# Reading a minibinder interface, replacement by replacement

The target is a START domain-containing protein annotated as coenzyme Q-binding protein COQ10. The site on it brings together strands, loops and a stretch of helix, with both nonpolar and charged side chains.

Target sequence: MECSVVVHALLPGADAQRTFDRLADFGAYPEFTDAVRTVAVTTLSPTQVESAWEVNFRKGILVWTERDDIDPVARRIDFAQTKGDFSVFTGSWLVVEEDDVVRVEFASRFDLGIASLASLIDPVACAALRDAVGDILRGLFGADIEIDAVEAAPVAV

Starting binder, a 72-residue helical miniprotein: EEEEEERERLRSRLKREFEREFEEIAEEFKREFEEVKARGDEEEIEELVEEGFDRFLFAMWDYLAKLRRADQ

All structures and outcomes here are computed rather than measured, and may be mistaken. Each variant is built on and compared with the incumbent, the best design so far. Replacements always refer to binder positions.

## D54F + L64M

The starting binder has no reliable pose, so its second-helix residues Asp54 and Leu64 have no assignable partners. What happens if they become phenylalanine and methionine?

Prediction: The variant is a poorer predicted binder. It too lacks a dependable pose, leaving no contacts to explain why.

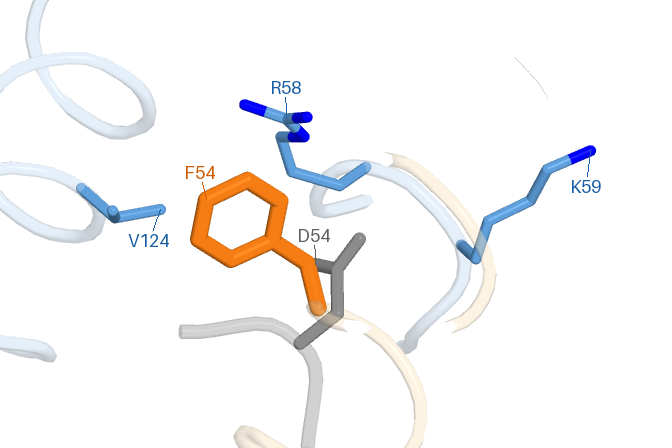
D54F near target Arg58, Lys59 and Val124, with the old side chain gray, the new one orange and target residues blue. In every panel, a dashed line is a polar contact in that particular model; the discussion ignores those that don't recur across predictions.

## E50Q + D54E + F56W

On the same unplaced helix, Glu50 loses its charge, Asp54 lengthens and Phe56 gains a larger ring. How does this combination fare?

Prediction: It is computed to be unfavorable. The binder remains unplaced and the cause unclear.

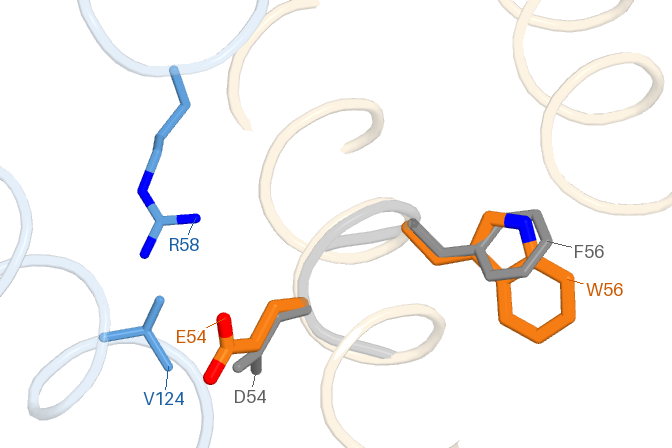
D54E and F56W with target Arg58 and Val124, the old binder laid onto the new pose.

## M60Q + L64N

The binder's Met60 and Leu64, also without known partners, sit one helical turn apart. What comes of turning both into polar amides?

Prediction: The variant comes out ahead in the prediction and becomes the incumbent. A pose emerges, with Gln60 grazing target Leu112 and Gly113, and Asn64 hydrogen-bonding to target Asp85. Leucine's side chain cannot make that bond, which may help locate the helix, though neither replacement is tested alone.

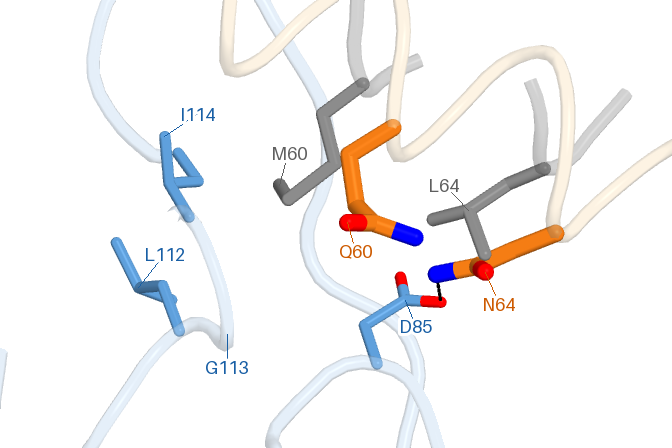
M60Q and L64N beside target Asp85, Leu112, Gly113 and Ile114.

## F22P + V49I + F53M

The binder's Phe22, in the first helix, rests on target Ile114 and Ser116, while its Val49 brushes target Leu120, Ile121 and Val124. Its Phe53 nestles among target Phe57, Arg58, Leu112, Ile114, Ile121, Val124 and Ala125. What do proline, isoleucine and methionine do here?

Prediction: Predicted affinity is lower, and the pose becomes uncertain. Proline may disturb the first helix, and flexible methionine may fill the pocket less well than a ring.

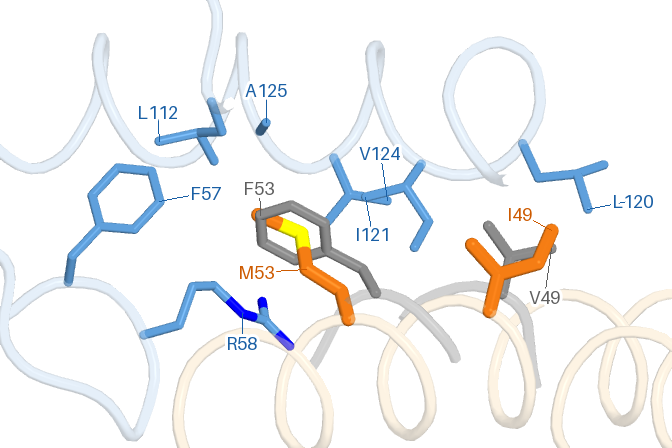
F53M and V49I among target Phe57, Arg58, Leu112, Leu120, Ile121 and Val124.

## K30F + F56Y + L57M

The binder's Lys30 lies against target Leu117, its Phe56 against Ile114 and Leu117, and its Leu57 against Phe57 and Ile114. How does the interface respond to phenylalanine, tyrosine and methionine?

Prediction: Computed binding hardly moves, so the incumbent stays. Phe30 keeps target Leu117, Tyr56 keeps Ile114, and Met57 reaches Phe57, Gly60 and Leu62. Binder Glu50 loses its salt bridge to target Arg58, so gains and losses may cancel.

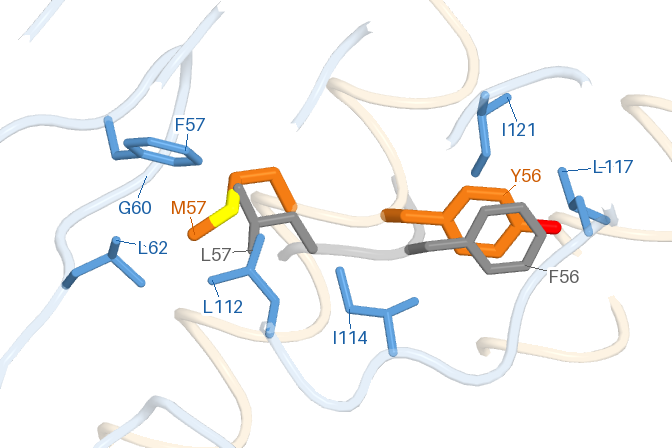
L57M and F56Y with target Phe57, Gly60, Leu62, Ile114 and Leu117.

## I45V

The binder's Ile45, in the second helix, has no lasting contact with the target. Does removing a methyl group matter?

Prediction: Predicted affinity is essentially unchanged, and the variant is set aside. Val45 also stays clear of the target, probably explaining the indifference.

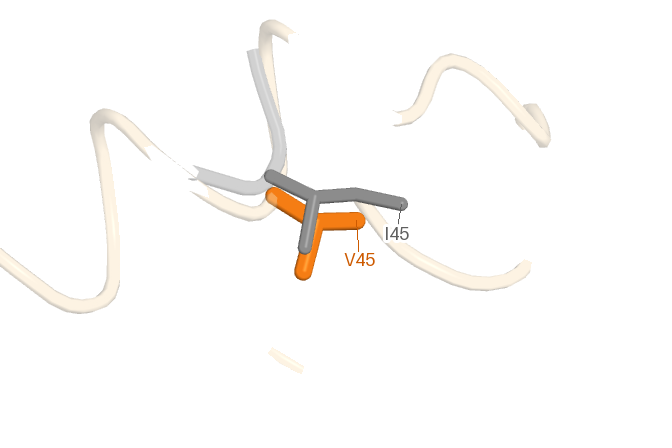
I45V, with no target residue close enough to draw.

## A26P + F56I + L57R

The binder's Ala26 skims target Ser116 and Leu117, while its Phe56 and Leu57 cover target Ile114 and neighboring nonpolar residues. What follows from proline, isoleucine and arginine?

Prediction: This is a much poorer predicted binder, with no trustworthy pose. A proline within a helix, a lost ring and a charge against a greasy surface are all plausible causes.

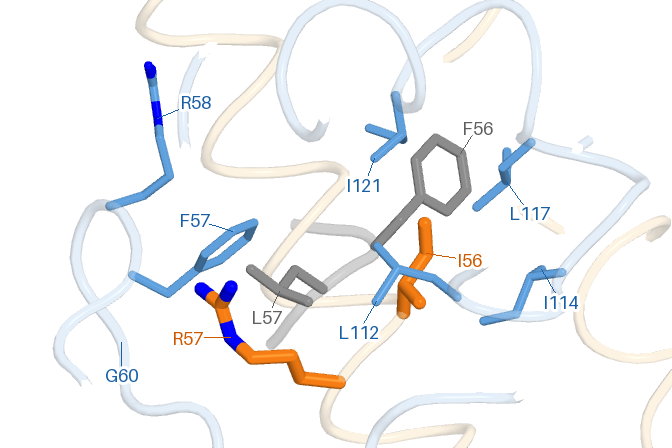
F56I and L57R near target Phe57, Arg58, Ile114, Leu117 and Ile121.

## F29Y + F53Y + D54E

The binder's Phe29 touches target Leu117 and Leu120, its Phe53 occupies the pocket between target Phe57 and Ile121, and its Asp54 pairs with target Arg58. What is the effect of adding a hydroxyl to each ring and lengthening the acid?

Prediction: The set is computed to be strongly unfavorable, and the pose is no longer dependable. Burying an unpartnered hydroxyl at position 53 could be costly, although the other replacements may share the blame.

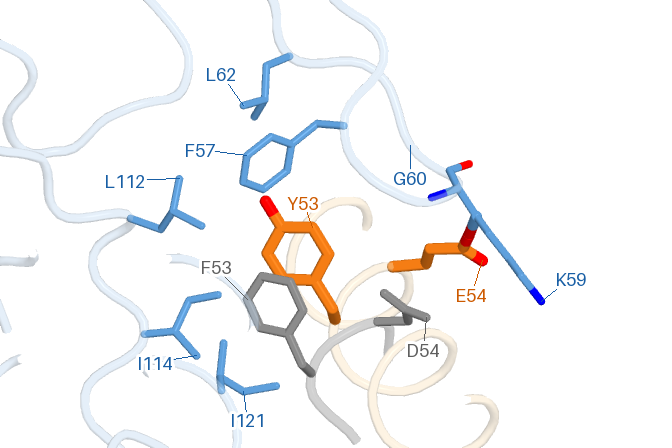
F53Y and D54E with target Phe57, Lys59, Leu62, Leu112, Ile114 and Ile121.

## F22I + D54N + R68A

The binder's Phe22 leans on target Ile114 and Ser116. Its Asp54 and Arg68 form salt bridges with target Arg58 and Asp85, respectively. Where do isoleucine, asparagine and alanine leave the design?

Prediction: It falls behind in the prediction, without a clear pose. Neither salt bridge is possible any longer, a likely cost alongside the missing ring.

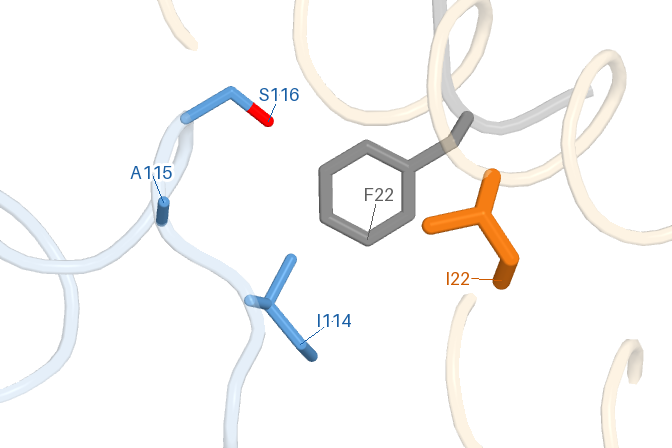
F22I beside target Ile114, Ala115 and Ser116.

## F33W + N64D

The binder's Phe33 meets target Leu120, and its Asn64 hydrogen-bonds to target Asp85. What about a bigger ring and an acid?

Prediction: Predicted affinity is lower and the placement unreliable. Asp64 would face another negative charge, suggesting repulsion, and tryptophan may also be too bulky.

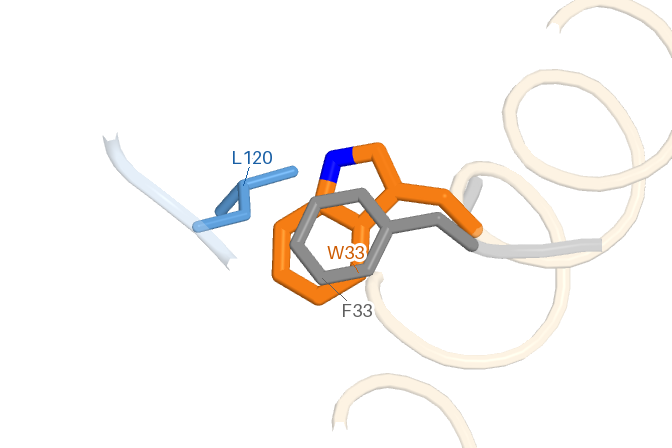
F33W near target Leu120, the variant laid onto the earlier design's pose.

## F22Y + K30L

In the binder's first helix, Phe22 contacts target Ile114 and Ser116, and Lys30 contacts target Leu117. How do tyrosine and leucine compare?

Prediction: The two designs are about level in the prediction, and the incumbent remains. Tyr22 keeps the packing and adds a hydrogen bond to the backbone of target Ala115. Leu30 still meets target Leu117, so position 30 appears tolerant.

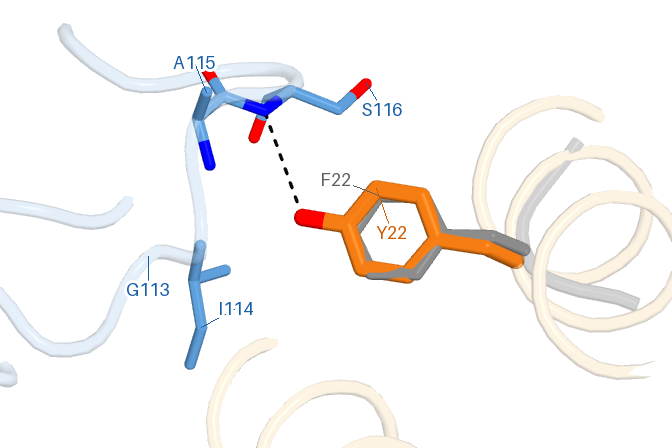
F22Y alongside target Gly113, Ile114, Ala115 and Ser116.

## N64S

The binder's Asn64 offers its amide to target Asp85. What changes with the shorter serine?

Prediction: The replacement is computed to be neutral and is not kept. Ser64 also hydrogen-bonds to target Asp85, and binder Gln60 bonds to that residue's backbone, while binder Arg68 loses its salt bridge there. Either small, uncharged donor seems to serve.

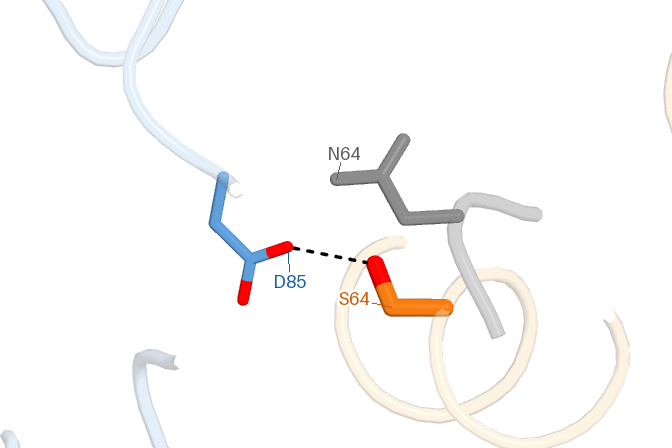
N64S facing target Asp85.

## A26S + V49L + E50N

The binder's Ala26 only grazes target Ser116 and Leu117, as its Val49 does Leu120, Ile121 and Val124. Its Glu50 forms a salt bridge with target Arg58 and touches Val124. What results from serine, leucine and asparagine?

Prediction: This is a better predicted binder and the new incumbent. Ser26 settles against target Leu117, Leu49 packs against target Leu120, and Asn50 hydrogen-bonds to target Arg58 through both side chain and backbone. Leucine's longer reach and the amide's bonds may outweigh the lost salt bridge, but the credit cannot be divided.

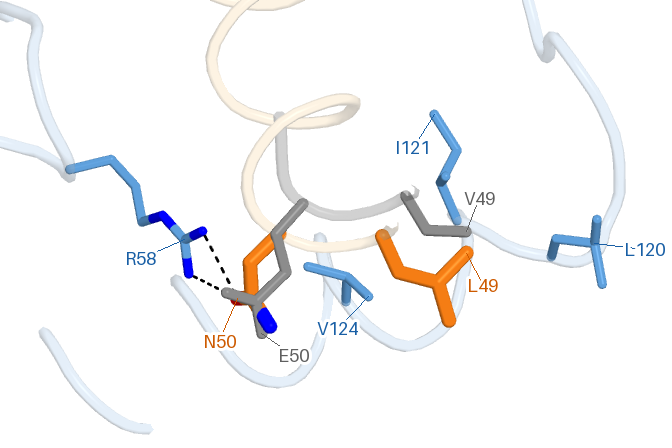
E50N and V49L with target Arg58, Leu120, Ile121 and Val124.

## F22Y

The binder's Phe22 now lies on target Ile114 and Ala115. What does tyrosine do on its own in this setting?

Prediction: Computed affinity stays about the same, and phenylalanine is retained. The hydroxyl again bonds to the backbone of target Ala115, perhaps only repaying the cost of leaving water.

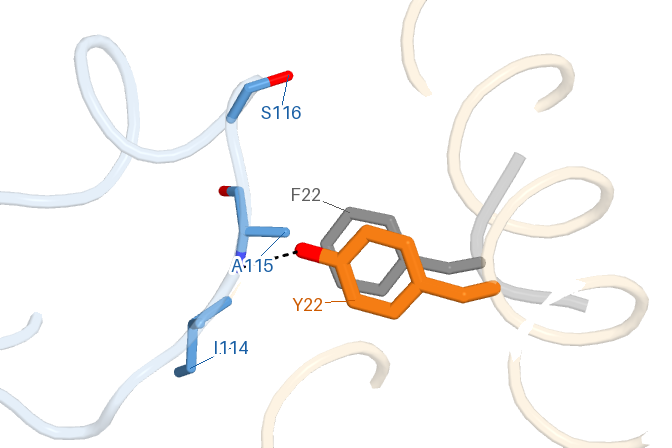
F22Y next to target Ile114, Ala115 and Ser116.

## W61L

The binder's Trp61, in the second helix, rests on the target's strand residue Ile61. How does the smaller leucine fare?

Prediction: The variant comes out far ahead in the prediction and takes over as incumbent. Leu61 fits against target Gly60, Leu62 and Asp85. Elsewhere, binder Arg68 gains target Val63, and binder Phe53 trades target Ile114 for Ile121. This lone replacement earns the credit, plausibly because less bulk lets the helix seat better against the strand.

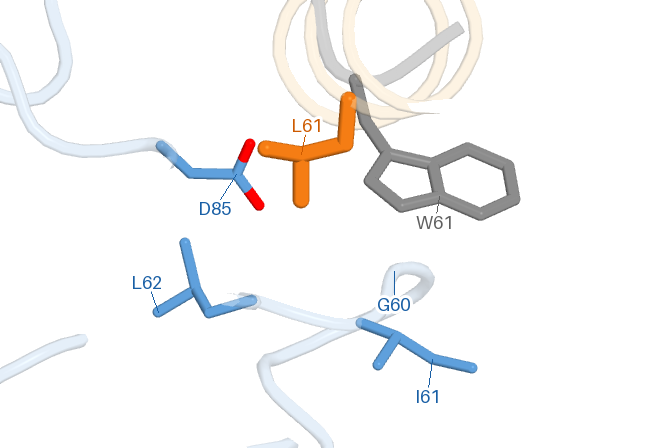
W61L with target Gly60, Ile61, Leu62 and Asp85.

## F22K + F58A

The binder's Phe22 covers target Ile114, Ala115 and Leu117, while its Phe58 just reaches target Lys59. What happens when lysine and alanine replace these rings?

Prediction: Predicted affinity is lower. Neither new residue holds a steady contact. Phe22 had the more extensive packing, making its loss the likelier cause.

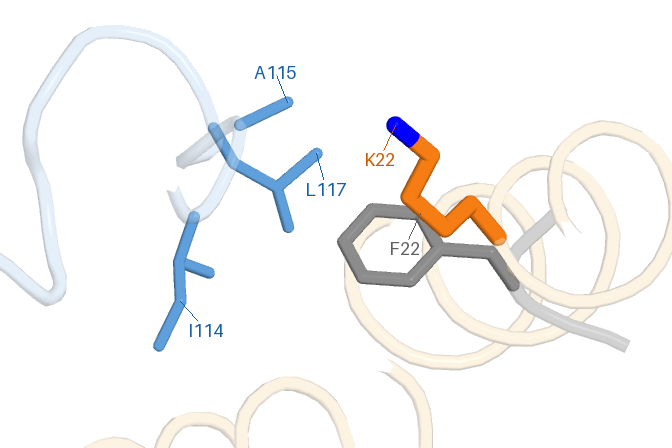
F22K near target Ile114, Ala115 and Leu117.

## D54G + R68F

The binder's Asp54 lies against target Arg58 and Lys59, forming a salt bridge with the arginine. Its Arg68 touches target Val63 and pairs with Asp85. What do glycine and phenylalanine bring?

Prediction: The pair is computed to be highly unfavorable. Both positions lose touch with the target, and binder Leu49 leaves target Leu120. The missing salt bridges probably matter, and glycine may also loosen the helix.

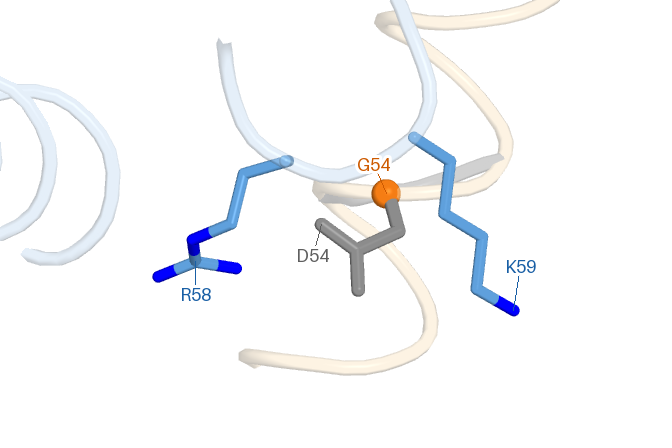
D54G beside target Arg58 and Lys59.

## L57F + N64E

The binder's Leu57 sits against target Phe57, Arg58 and Ile114, and its Asn64 hydrogen-bonds to target Asp85. How do phenylalanine and glutamate perform?

Prediction: The variant trails far behind in the prediction. The new ring reaches target Phe57, Leu62, Leu112 and Ile114, but binder Leu61 loses target Leu62, hinting at crowding. Glu64 scarcely meets target Asp85 and makes no hydrogen bond, consistent with like charges repelling.

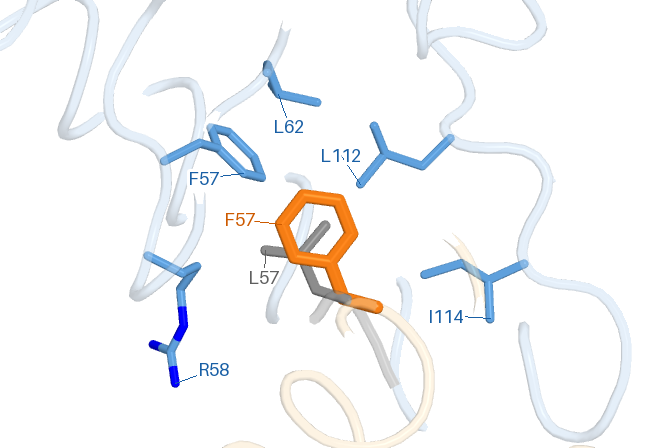
L57F among target Phe57, Arg58, Leu62, Leu112 and Ile114.

## The resulting design

The best design overall carries A26S + V49L + E50N + M60Q + W61L + L64N. It is a far better predicted binder than the start, with a confidently modelled interface.

Final sequence: EEEEEERERLRSRLKREFEREFEEISEEFKREFEEVKARGDEEEIEELLNEGFDRFLFAQLDYNAKLRRADQ

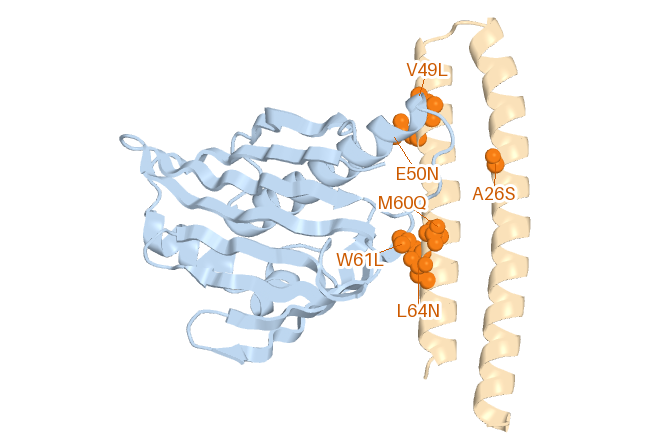
The whole final complex, target pale blue and binder pale orange, with side chains that differ from the start as orange spheres.

## What this target wants

The predictions favor a nonpolar center, with binder Phe53 in the pocket lined by target Phe57, Leu112, Ile121, Val124, Ala125 and Ala128. Around it, binder Phe29, Phe33, Leu49 and Phe56 cover target Leu117, Leu120 and Ile121. Position 22 suits phenylalanine or tyrosine against the target's Ile114 loop, and position 57 suits leucine or perhaps methionine. The clearest single preference is leucine over tryptophan at binder position 61.

At the edges, the predictions favor polar partners: binder Asn50 and Asp54 for target Arg58, and binder Arg68 with a small neutral donor at 64 for target Asp85. Binder Gln60 rests on target Ile114, while positions 30 and 45 appear forgiving.

They disfavor acids facing target Asp85, prolines in the first helix, removal of the salt bridges at binder positions 54 and 68, and extra bulk or charge in the center. These warnings come from combined replacements, so each remains an inference.